# Fitting a nanobody to an SCP2 domain

The binder covers a mostly helical surface of an SCP2 domain-containing protein from Bacillota, where hydrophobic side chains lie among charged ones. The binder is a nanobody, with a framework carrying three loops, CDR1 to CDR3.

Target sequence: MATHQEIKESLMCFLDNYQKNERLKIMNRDWNRVISILVRDNQSQFTMVLEKGVLEIKEGAAQNPDLTVEADSEVLADLFYGDITPTEPYINGTLKILGSEEDILRLDFISLLIWGE

Starting binder: QVQLQESGGGLVQPGGSLRLSCAASGFTYSNDIMYWVRQAPEKGLEWVSTINERKGTIYYKDSVKGRFTVSRDNAKNTLYLQMNSLKPEDAAQYYCARNEYDEEELTISFYRGQGTQVTVSS

Co-folded model of the target and the binder:
Amino acid sequence: MATHQEIKESLMCFLDNYQKNERLKIMNRDWNRVISILVRDNQSQFTMVLEKGVLEIKEGAAQNPDLTVEADSEVLADLFYGDITPTEPYINGTLKILGSEEDILRLDFISLLIWGE
Amino acid sequence: QVQLQESGGGLVQPGGSLRLSCAASGFTYSNDIMYWVRQAPEKGLEWVSTINERKGTIYYKDSVKGRFTVSRDNAKNTLYLQMNSLKPEDAAQYYCARNEYDEEELTISFYRGQGTQVTVSS
């Protein structure tokens, strides 16, 4: 089980890798989304805000998110460190994503572009 | 331009089989990830299978594992979904889908075809 601080560190790792990808930031310039991150087993909550290609990480869940991502702490840490892809846990239900299917598939694609998988 | 065209749907009895095709063309830049998704009436899209050709991995939703098989014919640039032991809950419009980024415009676009209908009569 990962702690709140460990999940925050994994999110910062994801943020750093996203920000290094100038092409991806440009590609997302018109995809503005608020994404709540709910950590199932330790009750931690975070928000990812994507606006004009810029990604920010905030404490706590958003009140009215476009997407909600929920999983156990170890799945989320592995995901944000790029150690696993989102595909298998999403299909088998250990990673739950609420949102439009187009947005969910785009999140999967963004992960691919960041990690080269 | 990217084009995806699904075919092979139809009406089958429970326990029957169908093979769906996804003819693909027009890729200017591609990752190697394709999806089979489906949509039943008044329901959202549901992932059925994810195909990562670069890694050689294929994932299936648990409820179709062992009954559905994805394959590819590179000469025809066509992806297949072999569906065996079909159940009433498998009835849906089936789509193949991909995201593609455009190197020239630096955009990400979502593509899917018009779909093909699978009906399982009880």

Numbering runs sequentially along each chain, not by an antibody scheme. Each round makes substitutions in the parent sequence, the best design so far, and is compared with it. All structures and outcomes are computed from predicted models of the interface, not measured.

## CDR3 and the neighboring CDR1 loop

Problem 1. Binder N31 in CDR1 grazes target F109 and L112, while F110 in CDR3 rests on target E102 and L105. What do N31Y and F110K do together?

Solution. The predicted effect is strongly negative, and no reliable pose emerges. Lysine may be a poor replacement for a ring against L105, but the substitutions cannot be judged separately.

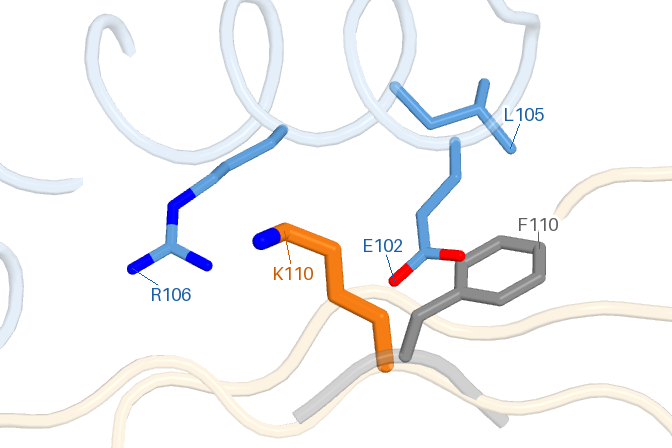
F110K, laid onto the parent's pose near E102, L105 and R106, with the old side chain gray, the new one orange and target residues blue. In every panel, a dashed line is a polar contact in that particular model; the description keeps to bonds found in a majority of the models.

Problem 2. In CDR3, A97 lightly touches target L105, and T107 brushes target M27 and R29. How does A97D with T107L fare?

Solution. The pair scores below the parent sequence. Its placement is uncertain, so contacts offer no explanation, though a charge beside hydrophobic L105 could be costly.

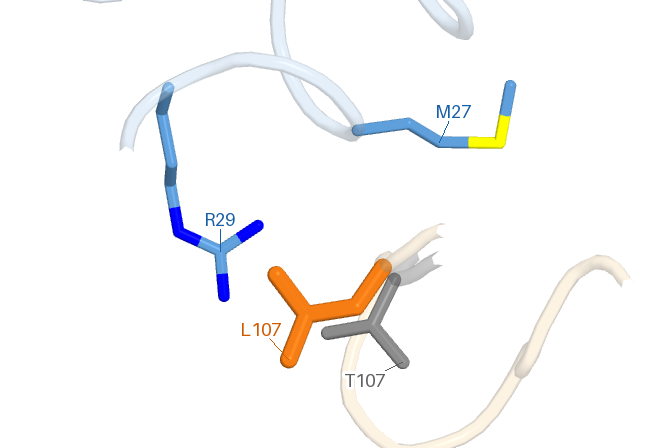
T107L beside target M27 and R29.

Problem 3. What about T107I alone, at that same marginal contact with target M27 and R29?

Solution. It is predicted to be tolerated, without gain, and the parent sequence stays. Isoleucine also only skims these residues, suggesting that this side chain contributes little.

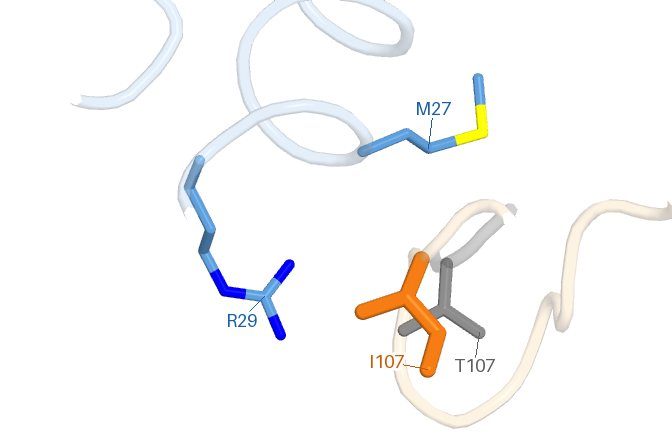
T107I beside target M27 and R29.

Problem 4. F110Y adds a hydroxyl to the CDR3 ring lying against target E102 and L105. Does that matter?

Solution. The substitution is favored by the calculation and is carried forward. Tyrosine keeps both contacts, and also packs against and hydrogen bonds to target E101, which gains a salt bridge with binder framework residue R112. The hydroxyl probably helps by giving the carboxylate a partner while the ring still covers L105.

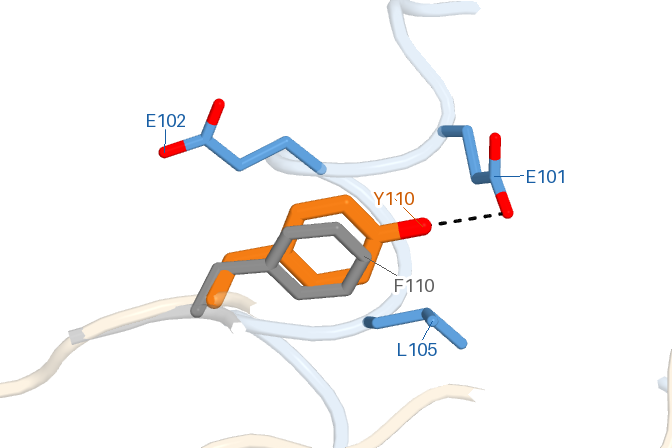
F110Y with target E101, E102 and L105.

Problem 5. Binder N31 now grazes only target L112. What happens when N31G removes its side chain?

Solution. The variant scores level with the parent sequence and is not kept. Glycine makes no lasting contact, so the asparagine probably adds little.

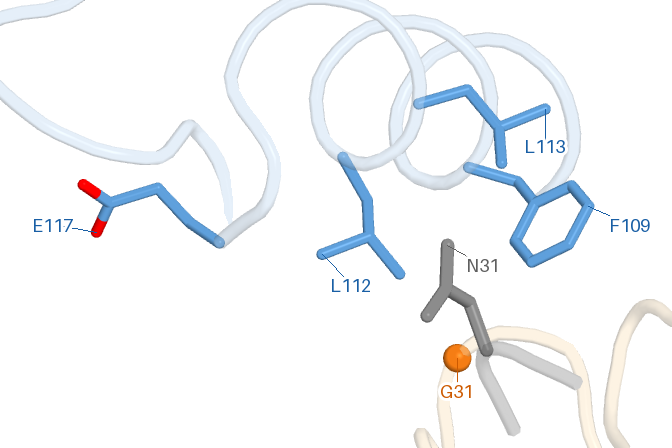
N31G near target F109, L112, L113 and E117.

Problem 6. Binder Y101 in CDR3 lies against target M27 and F109. How does Y101I fare alongside N31S, at the faint contact with target L112?

Solution. The predicted effect is positive, and both substitutions enter the parent sequence. I101 keeps M27 and F109 and reaches target L113, while S31 settles against F109. A branched hydrocarbon may fit this nonpolar patch better than tyrosine, although neither substitution is tested alone.

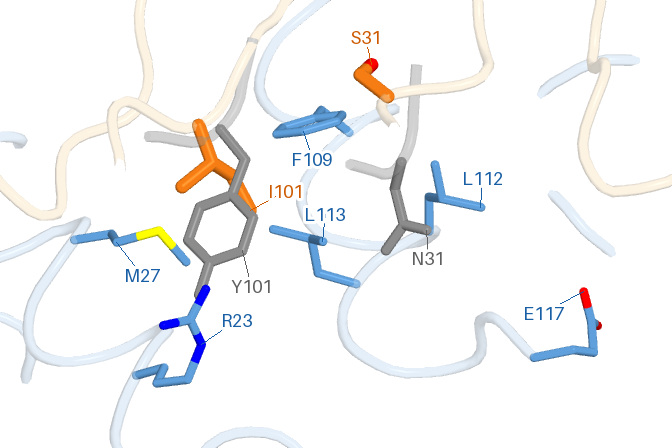
Y101I and N31S among target residues including M27, F109, L112 and L113.

## Around target L105 and D108

Problem 7. Y35 in CDR1 contacts target L105 and hydrogen bonds to D108, while Y59 in CDR2 covers target T87, E88 and I91. What follows from Y35R with Y59R?

Solution. The pair is disfavored by the calculation. R35 keeps L105 and forms a salt bridge with D108, but R59 scarcely reaches E88 and I91. Binder N99 loses its hydrogen bond to the L105 backbone, while others appear elsewhere. The new polar contacts apparently do not make up for what the rings provide.

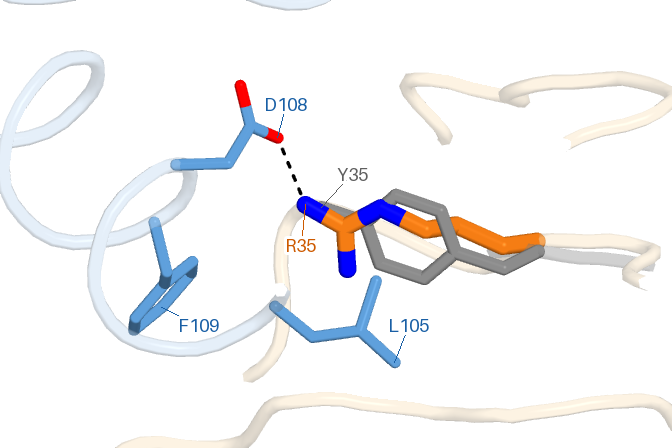
Y35R with target L105, D108 and F109.

Problem 8. In CDR3, A97 sits at the edge of target L105, and the backbone of binder E105 hydrogen bonds to target R29. What is the effect of A97D with E105S?

Solution. It is predicted to be very damaging. S105 preserves the backbone bond, D97 finds no stable target partner, and framework W47 loses contact with target D108. Both rounds containing A97D do poorly, which casts suspicion on an unpaired, perhaps buried, charge.

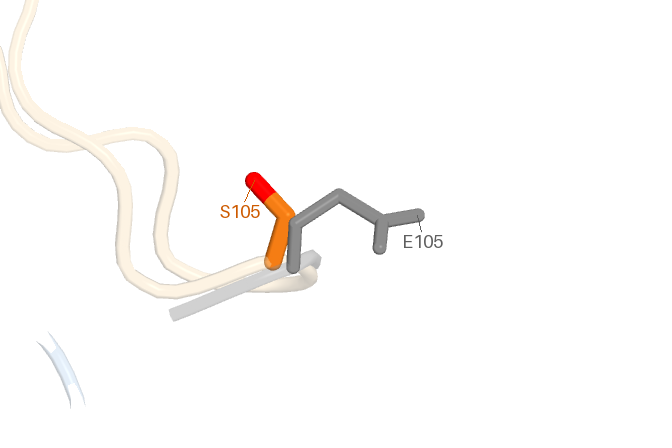
E105S, with no target residue near enough to draw.

Problem 9. Binder Y110 contacts target E101, E102 and L105. What if Y110F takes its hydroxyl away in the current parent sequence?

Solution. The reversal scores below the parent sequence. The ring still meets E102 and L105, but E101 loses both the hydrogen bond and its salt bridge with binder R112. This mirrors round 4 and supports a role for that polar network.

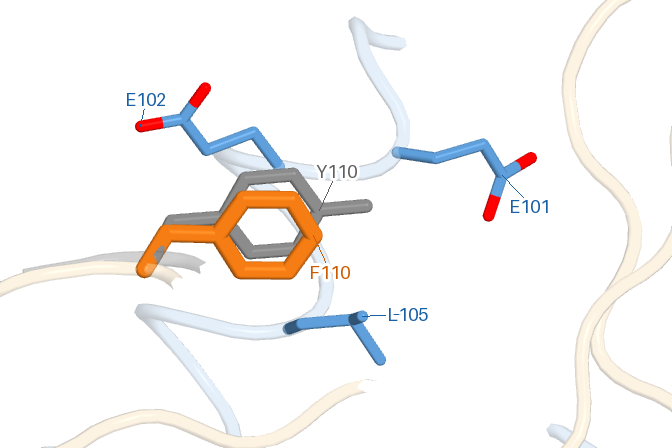
Y110F with target E101, E102 and L105.

## CDR3 along target M27 and R29

Problem 10. Binder L106 rests on target I26 and M27, with a backbone hydrogen bond to R29, and binder I108 contacts target M27, R106 and F109. How do L106I and I108P fare?

Solution. The calculation strongly disfavors them. P108 keeps the same neighbors and I106 adds target R23, but its bond to R29 disappears, and binder W47 shifts off target I104 and D108. Proline and the beta-branched isoleucine both restrict the backbone, so either could distort the loop.

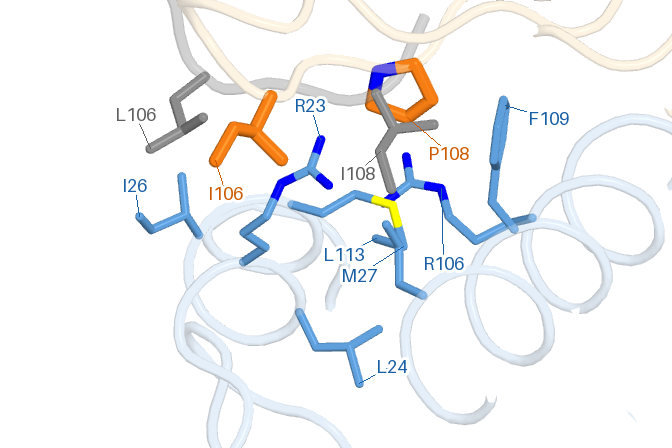
L106I and I108P among target residues including R23, I26, M27, R106 and F109.

Problem 11. Binder E105 holds target R29 through its backbone. What does reversing its charge with E105R do?

Solution. The predicted effect is neutral, leaving the parent sequence in place. The hydrogen bond survives, presumably because it does not involve the side chain.

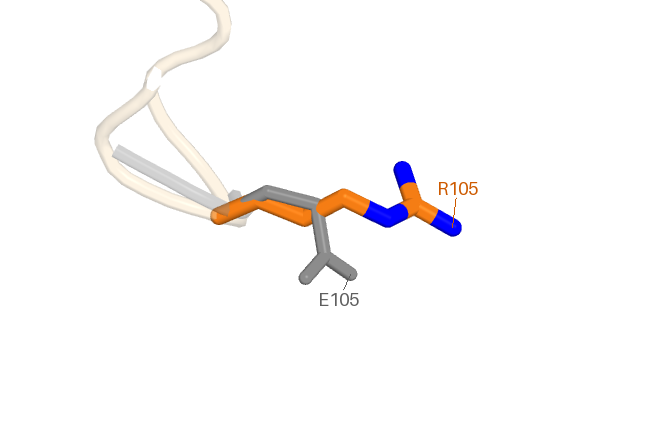
E105R, with no target residue close enough to show.

Problem 12. How does E105K compare at the same backbone contact with target R29?

Solution. Lysine is also predicted to be tolerated, and is not adopted. The bond again persists, suggesting that charge matters little here.

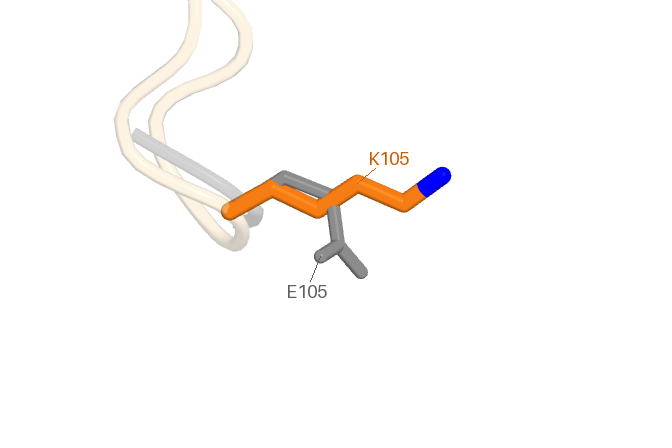
E105K, with no target residue within drawing range.

Problem 13. Binder S31 leans on target F109, and binder T107 skims target M27 and R29. What comes of S31T with T107I?

Solution. The pair scores about even with the parent sequence, which is retained. I107 remains peripheral and T31 has no consistent contact. Losing the F109 contact so cheaply hints that position 101 matters more in round 6.

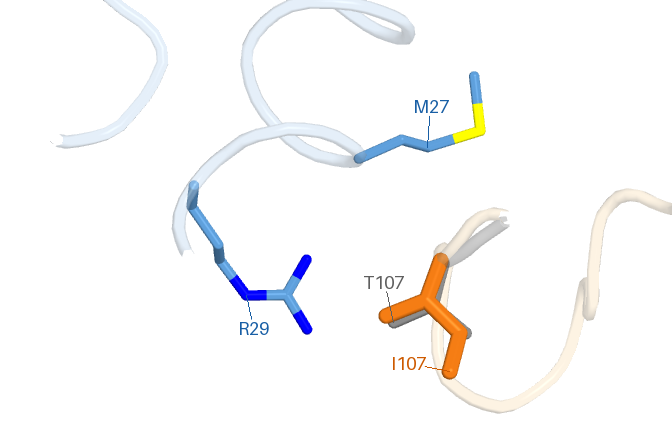
T107I near target M27 and R29.

## Around target F109 and its neighbors

Problem 14. In CDR3, E100 just reaches target F109, while Y110 bonds to target E101 and covers E102 and L105. What do E100R and Y110V do?

Solution. The variant scores far below the parent sequence. R100 stays marginal, and V110 touches target E102, L105 and R106 but loses E101. Loss of the ring and hydroxyl is a plausible cause, though E100R may contribute.

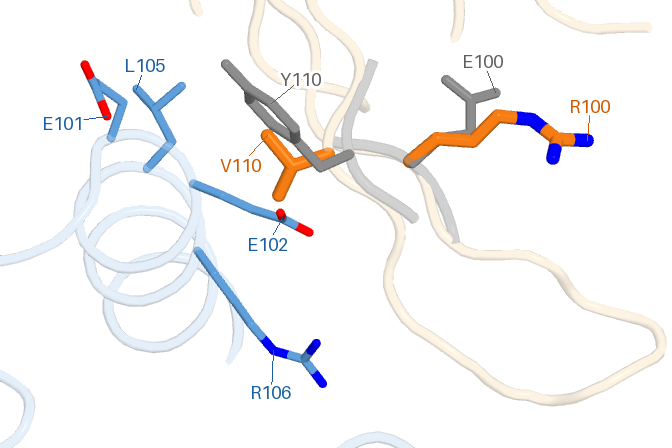
Y110V and E100R with target E101, E102, L105 and R106.

Problem 15. Binder Y35 engages target L105 and D108, and binder L106 engages target I26, M27 and R29. What happens with Y35K and L106F?

Solution. The pair is predicted to be severely damaging. The complex cannot be modelled with confidence, so contacts give no explanation. Lysine may replace the ring poorly, or phenylalanine may crowd its site.

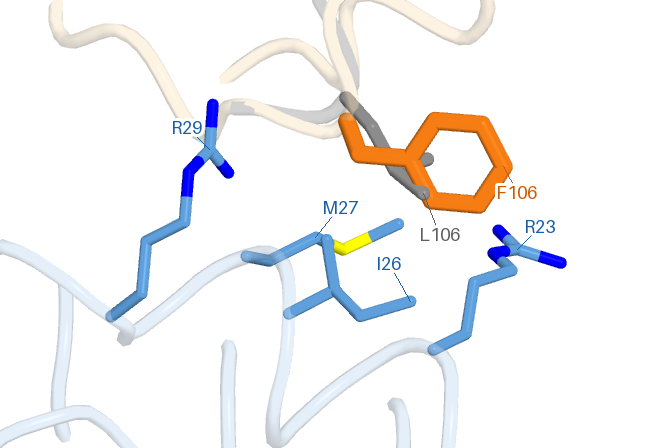
L106F with target R23, I26, M27 and R29.

Problem 16. In CDR3, N99 hydrogen bonds to the backbone of target L105 and touches F109, while I108 meets target M27, R106 and F109. How does N99Q with I108T fare?

Solution. The predicted effect is sharply negative. Q99 keeps F109 but loses the hydrogen bond. T108 bonds to R106 but gives up M27, and binder E105 loses its bond to target R29. Glutamine may be too long and threonine too polar, but their effects are not separated.

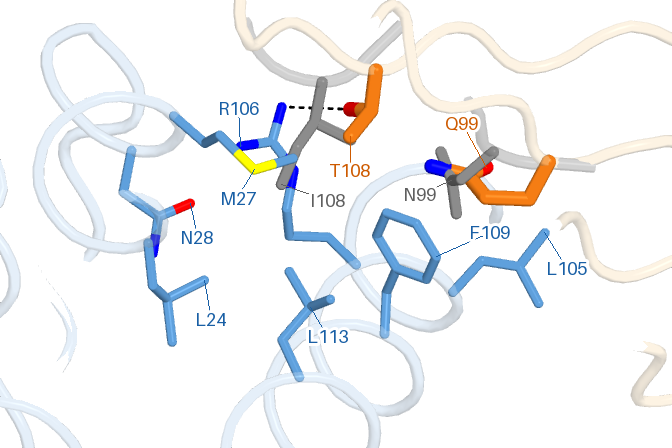
I108T and N99Q among target residues including M27, L105, R106 and F109.

## The whole interface

The best design comes from round 6. It carries N31S, Y101I and F110Y, scores far above the start and has a confidently predicted interface.

Final binder: QVQLQESGGGLVQPGGSLRLSCAASGFTYSSDIMYWVRQAPEKGLEWVSTINERKGTIYYKDSVKGRFTVSRDNAKNTLYLQMNSLKPEDAAQYYCARNEIDEEELTISYYRGQGTQVTVSS

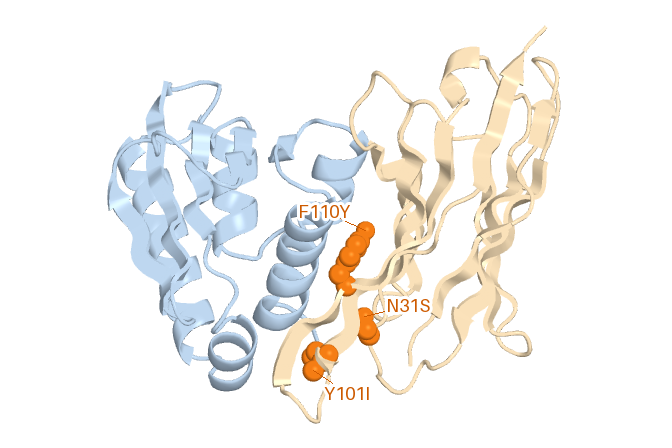
The final complex, with the target pale blue, the binder pale orange and the side chains changed by N31S, Y101I and F110Y as orange spheres.

The predictions favor aliphatic CDR3 side chains, I101, L106 and I108, over the hydrophobic patch formed by target I26, M27, F109 and L113. Aromatic residues cover the adjoining surface, with binder Y35 and W47 on target L105 and D108, and binder Y59 on target T87, E88 and I91.

The clearest preference is for tyrosine at binder position 110, whose ring covers target L105 while its hydroxyl joins binder R112 in holding target E101. The best model also keeps the short amide of binder N99 bonded to the target backbone, and the CDR3 backbone bonded to target R29.

Binder positions 31, 105 and 107 accept some variation. Judging from paired substitutions, the predictions favor avoiding aspartate at 97, charged replacements for the interface rings, and substitutions likely to reshape the loop at 106 and 108.